Nanobody designs against a ketosteroid isomerase-like protein

The target was a ketosteroid isomerase-like protein from Solirubrobacter.

Target sequence: MDLHPAMAGHLHAVTQDAHALRDVWATDGVLEFPYATADMTARIEGVDALVAYFDGARRWGDWTFTLVDEVQDEARRLIVAEIHAEAVWVETGRPYVQDYVIWMRLDEAGRIRSWREYWDKARV

Starting nanobody, numbered sequentially: QVQLVESGGGLVQPGGSLRLSCAASGFIFEYSTMGWFRQDPGKEREFVAALRGVDGYIAYADSVKGRFTISRDNAKNTLYLQMNNPKPEDTAVYYCARGPSGFYISSREYYAYWGQGTQVTVSS

Every structure and outcome here was computed, and none was confirmed by experiment.

Design 1. Two mutations were made in the starting nanobody's CDR1, Ile28 to Met and Tyr31 to Val. Ile28 had grazed target Val51 and Ala52, while Tyr31 had rested on the target helix at Asp48, Ala49 and Ala52. The design was predicted to bind worse than the baseline, and it could not be placed reliably. Valine may have been too short to cover the helix, though Met28 could share the blame.

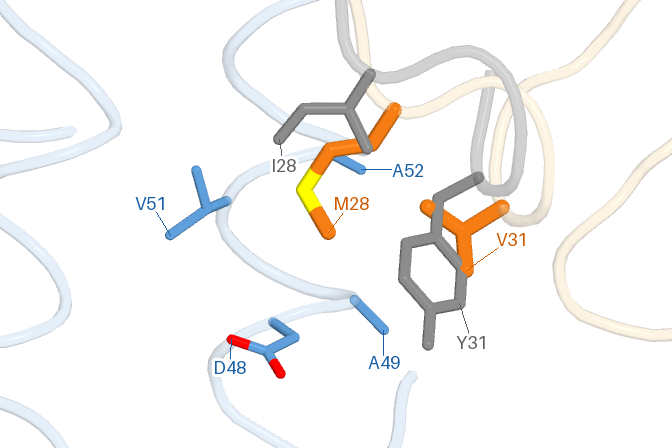
Tyr31 to Val and Ile28 to Met near target Asp48, Ala49 and Ala52, with old side chains gray, new ones orange and target residues blue. Each close-up shows one of several predicted models, with close polar atoms joined by dashes; the text goes by what most predictions agree on, which may be fewer bonds.

Design 2. Tyr31 to Leu was combined with Ser101 to Trp and Phe103 to Tyr in CDR3. Tyr31 had covered the helix, Ser101 had touched target Tyr53 and hydrogen-bonded to its backbone, and Phe103 had lain against target Met40, Trp119 and Val124. Predicted affinity was lower, and no trustworthy complex emerged. Crowding by tryptophan at a serine-sized site was one plausible cause.

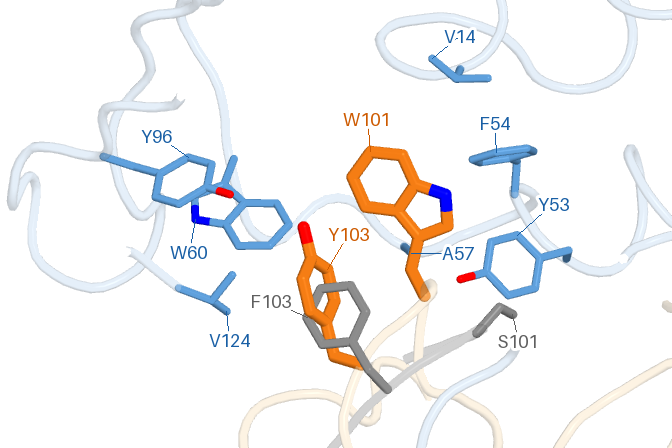
Phe103 to Tyr and Ser101 to Trp near target Tyr53, Phe54 and Val124.

Design 3. The mutations were Tyr31 to Arg, at the same helix contact, and Tyr111 to Ser, at a CDR3 residue that had only brushed target Arg59. This design scored below the baseline, with its binding mode unresolved. Although arginine might have paired with target Asp48, a flexible, charged chain was perhaps a poor cover for the neighboring alanines. The effect of Ser111 could not be separated out.

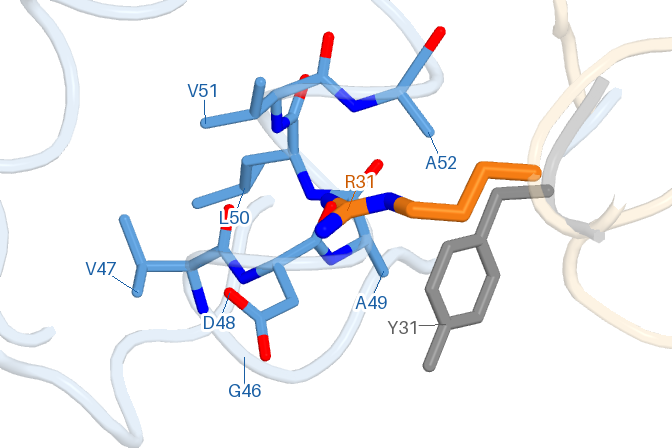
Tyr31 to Arg, laid onto the earlier design's pose, beside target Asp48, Ala49 and Ala52.

Design 4. CDR3 received Ser101 to Pro, Ser107 to Asn and Ala112 to Asp. Ser101 had bonded to the backbone of target Tyr53, Ser107 had made no lasting contact, and Ala112 had skimmed target Ala57. Together they were predicted to diminish binding, and the pose was uncertain. Proline lacks a backbone NH and restricts loop shape, which may have disturbed the approach to target Tyr53.

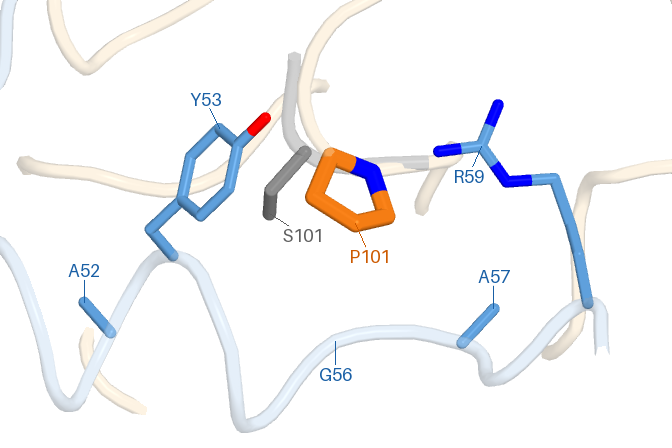
Ser101 to Pro near target Ala52, Tyr53 and Gly56.

Design 5. Tyr31 to Phe removed only the hydroxyl from the ring lying on target Asp48, Ala49 and Ala52. The design was predicted to bind better and became the baseline. Phe31 kept the same partners. Elsewhere, binder Tyr113 gained contact with target Gly56 and a hydrogen bond to the target Ala57 backbone, while binder Ser101 lost its side-chain bond to target Tyr53 and binder Tyr110 left target Arg59. The alanine-rich patch apparently suited a flat, nonpolar ring, consistent with the earlier valine, leucine and arginine designs.

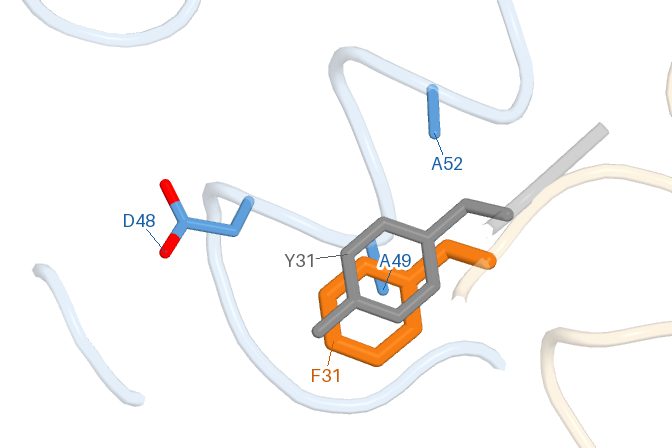
Tyr31 to Phe against target Asp48, Ala49 and Ala52.

Design 6. Val54 to Ile in CDR2 accompanied Ser101 to Gly and Ala112 to Asp. Val54 had lightly touched target Thr41, Arg43, Ile44 and Ala49, Ser101 had met target Tyr53, and Ala112 had grazed target Ala57 and Arg59. Predicted affinity was higher, and all three were carried forward. In a shifted pose, Ile54 nestled against target Ile44, Ala49 and Tyr53, Gly101 bonded backbone to backbone with target Tyr53, and Asp112 stayed peripheral. Binder Ile28, Pro100 and Tyr104 picked up target Asp48, Gly56 and Arg59, respectively, while a few other contacts lapsed. Fuller hydrophobic packing and a closer backbone approach were both plausible reasons.

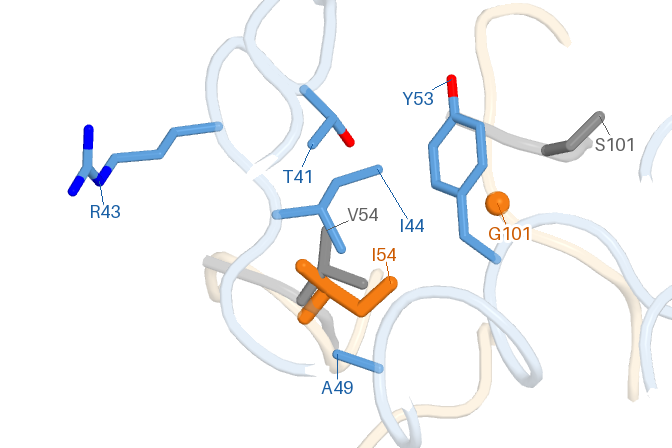
Val54 to Ile and Ser101 to Gly near target Ile44, Ala49 and Tyr53.

Design 7. Binder Asp55 to Asn neutralized a CDR2 residue that had made only slight contact with target Met40 and Thr41. The design scored far below the baseline and had no dependable pose. Those sparse contacts did not explain the loss. The carboxylate may have supported the shape of CDR2 or supplied a favorable charge.

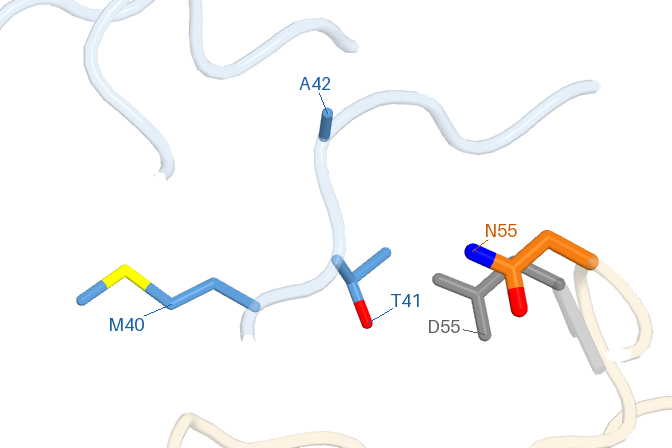
Binder Asp55 to Asn near target Met40, Thr41 and Ala42.

Design 8. Pro100 to Asn replaced a CDR3 ring that had sat against target Gly56. This mutation was predicted to diminish binding. Asn100 and binder Asp112 both hydrogen-bonded to the target Ala57 backbone, but binder Ile54 lost target Ala49 and binder Tyr104 lost target Arg59. In this version of the loop, the new bonds apparently did not repay the lost packing.

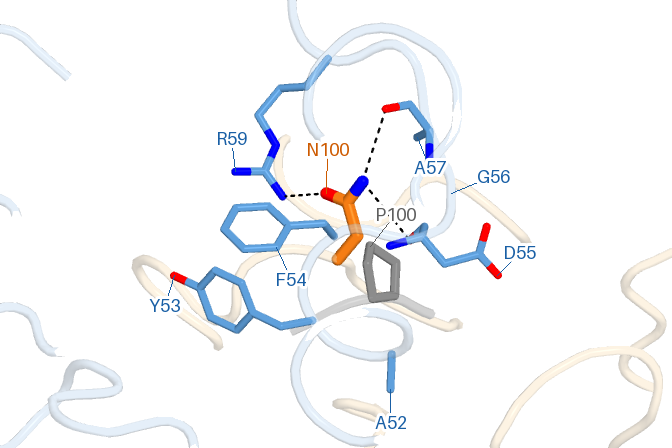
Pro100 to Asn beside target Asp55, Gly56 and Ala57.

Design 9. CDR2 received Arg52 to Trp and Asp55 to Lys. Arg52 had lain along target Met40 and Thr41, hydrogen-bonding to Thr41 and the backbone of target Asp39, while binder Asp55 had sat at the edge of that loop. Predicted affinity was far lower, and the complex was poorly defined. Tryptophan probably could not reproduce arginine's bonds, but losing binder Asp55 might have been enough by itself.

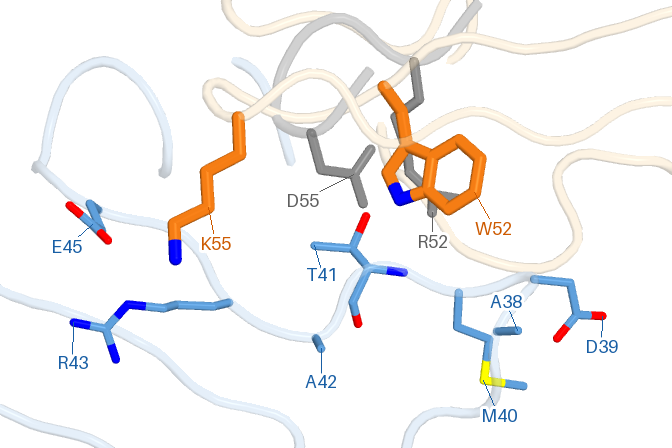
Binder Arg52 to Trp and Asp55 to Lys near target Asp39, Met40 and Thr41.

Design 10. Three aromatic residues were changed, Tyr57 to Phe, Phe103 to Leu and Tyr104 to Leu. Tyr57 had touched target Asp39, Phe103 target Met40 and Trp119, and Tyr104 target Arg59. The design was predicted to bind far worse. Phe57 kept its contact, but Leu103 retained only Met40 and Leu104 had no stable partner. Binder Ile28 also left target Asp48, while binder Asp112 gained a bond to the target Ala57 backbone. Reduced CDR3 packing was a likely cause, though no mutation was isolated.

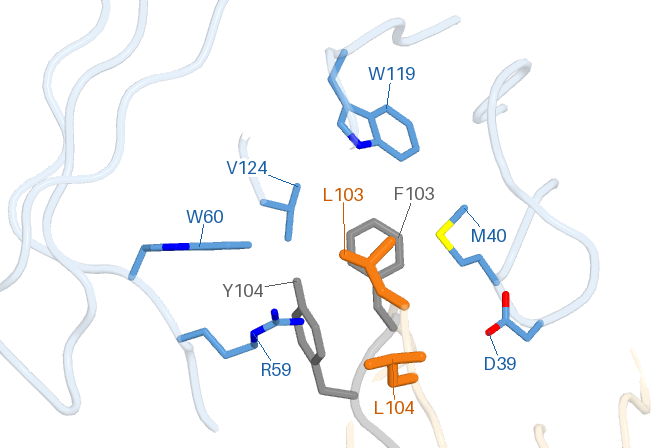
Phe103 to Leu and Tyr104 to Leu near target Met40, Arg59 and Trp119.

Design 11. Ile54 to Met and Asp55 to Tyr were joined by Glu109 to Trp in CDR3. Ile54 had contacted target Ile44, Ala49 and Tyr53, binder Asp55 had brushed target Met40 and Thr41, and Glu109 had lain against the like-charged target Glu91. The combination scored far below the baseline, without a credible pose. Any relief of charge repulsion may have been masked by the loss of binder Asp55.

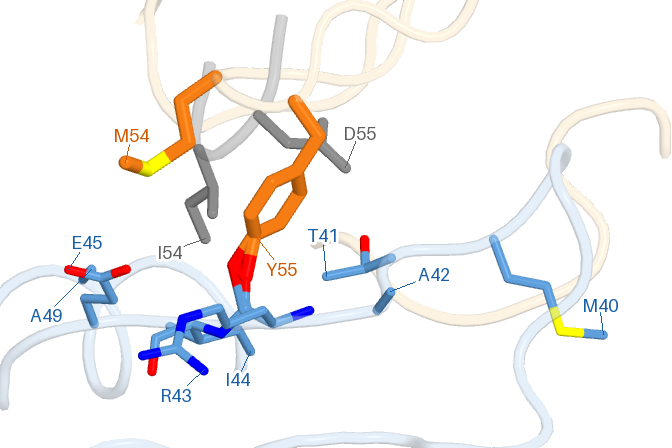
Binder Ile54 to Met and Asp55 to Tyr near target Thr41, Ile44 and Ala49.

Design 12. Tyr57 to His altered the CDR2 ring that had leaned on target Asp39. Predicted affinity was lower. His57 made no persistent contact, suggesting that its smaller, more polar ring could not hold a contact that tyrosine and phenylalanine had both made.

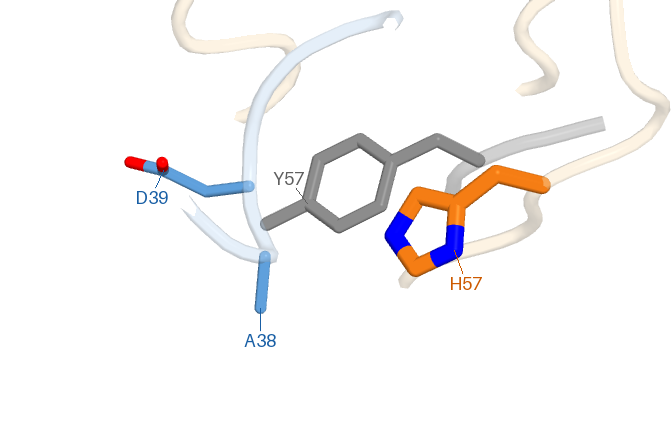
Tyr57 to His near target Ala38 and Asp39.

Design 13. Binder Asp55 to Asn was combined with Gly101 to Thr and Tyr104 to Val. Asp55 had bordered target Met40 and Thr41, Gly101 had bonded to the target Tyr53 backbone, and Tyr104 had touched target Arg59. The design was predicted to bind far worse and could not be positioned with confidence. Asn55 alone had done likewise, so any crowding by the branched Thr101 remained conjecture.

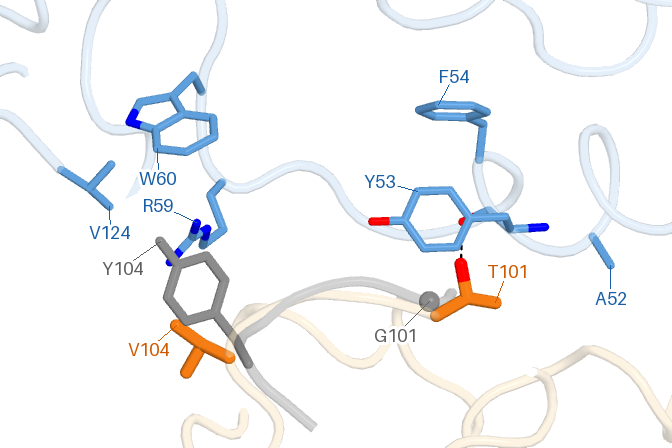
Gly101 to Thr and Tyr104 to Val near target Tyr53, Phe54 and Arg59.

Design 14. The mutations were Ile28 to Met, Asp55 to Thr and Tyr57 to Leu. Ile28 had contacted target Asp48, binder Asp55 had grazed target Met40 and Thr41, and Tyr57 had covered target Asp39. They were predicted to diminish binding greatly, leaving no reliable pose. As with the other designs lacking binder Asp55, the missing carboxylate was the main suspect.

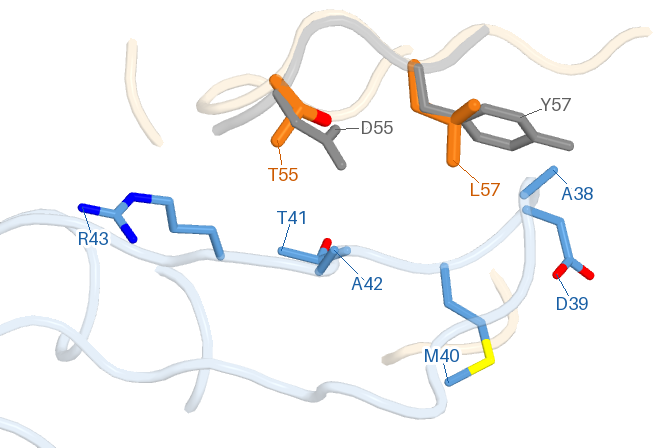
Binder Asp55 to Thr and Tyr57 to Leu, laid onto the earlier design's pose, near target Asp39, Met40 and Thr41.

Design 15. CDR3 received Pro100 to Asn, Tyr104 to Pro and Tyr110 to Ala. Pro100 had rested on target Gly56, and both tyrosines on target Arg59. The design scored above the baseline and replaced it. Asn100 hydrogen-bonded to the backbones of target Asp55 and Ala57, Pro104 only skimmed target Arg59, and Ala110 had no regular contact. Binder Phe103 traded target Met40 and Trp119 for Ala57 and Arg58, and binder Gly101 added a bond to target Tyr53. Since Asn100 alone had scored lower, the gain depended on one or both accompanying mutations, perhaps through a reshaped loop.

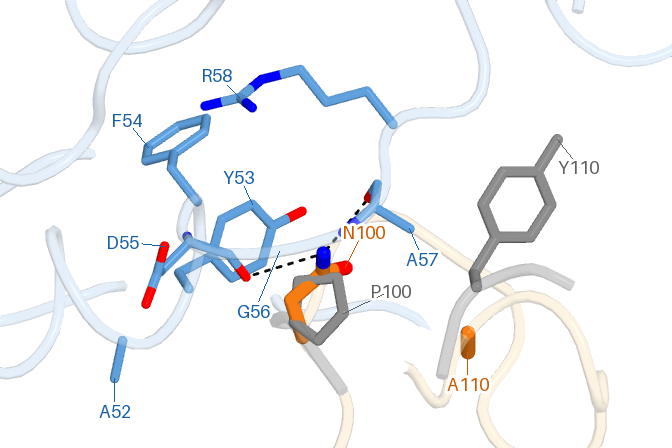
Pro100 to Asn and Tyr110 to Ala near target Asp55, Ala57 and Arg58.

Design 16. Ser32 to Arg in CDR1 was paired with Gly102 to Gln in CDR3. Ser32 had scarcely reached target Ala52, and Gly102 had hydrogen-bonded through its backbone to target Arg59. The pair was predicted to boost binding, and both were kept. Arg32 lay against target Ala52 and formed a salt bridge and a backbone hydrogen bond with target Asp55. Gln102 preserved the Arg59 bond, settled against target Tyr53 and Phe54, and bonded to the Phe54 backbone. Both longer side chains seemed to reach unused partners, though their shares of the gain were unknown.

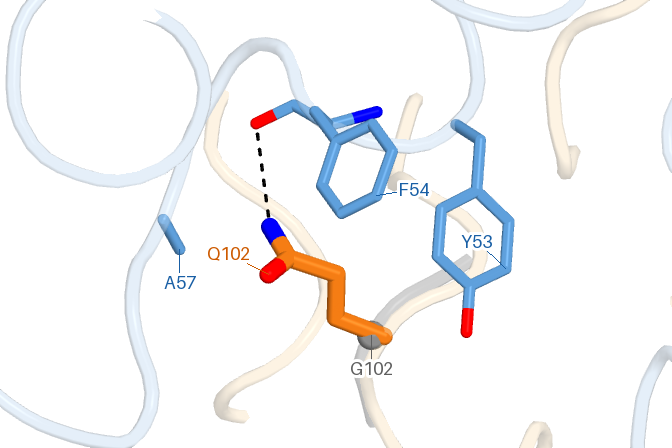
Gly102 to Gln near target Tyr53, Phe54 and Ala57.

Design 16 was the best overall, with a confidently modelled interface, and was predicted to bind far better than the starting nanobody.

Final sequence: QVQLVESGGGLVQPGGSLRLSCAASGFIFEFRTMGWFRQDPGKEREFVAALRGIDGYIAYADSVKGRFTISRDNAKNTLYLQMNNPKPEDTAVYYCARGNGQFPISSREAYDYWGQGTQVTVSS

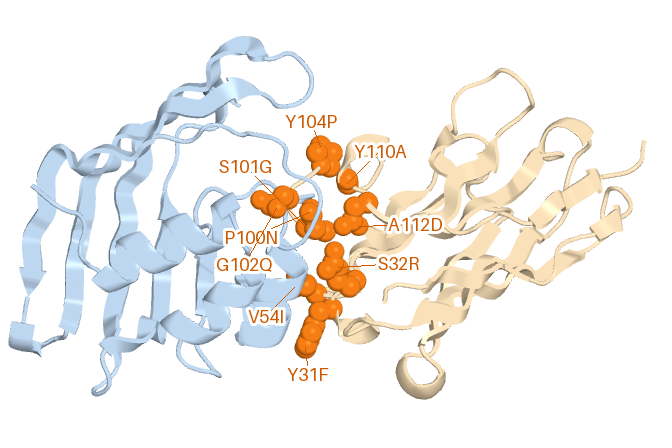
The final complex, with the target pale blue, the binder pale orange and side chains that differ from the start as orange spheres.

On the target helix from Asp48 to Tyr53, the predictions favored nonpolar cover from binder Ile28, Phe31 and Ile54, with the clearest evidence for the ring at 31. Target Asp55 was met by positive charges from binder Arg32 and Arg98. The target backbone from Tyr53 to Ala57 suited hydrogen bonds from binder Gly101, Gln102 and, in the altered loop, Asn100, with binder Phe103 covering target Ala57 to Arg59. At target Asp39 to Thr41, the favored designs kept binder Arg52 for hydrogen bonds and Tyr57 for packing.

The predictions argued most strongly against replacing binder Asp55, despite its light contact, and also against histidine at 57. With less certainty, because other mutations came along, they disfavored nonaromatic residues at 31, anything larger than serine at 101, and leucines at 103 and 104 together.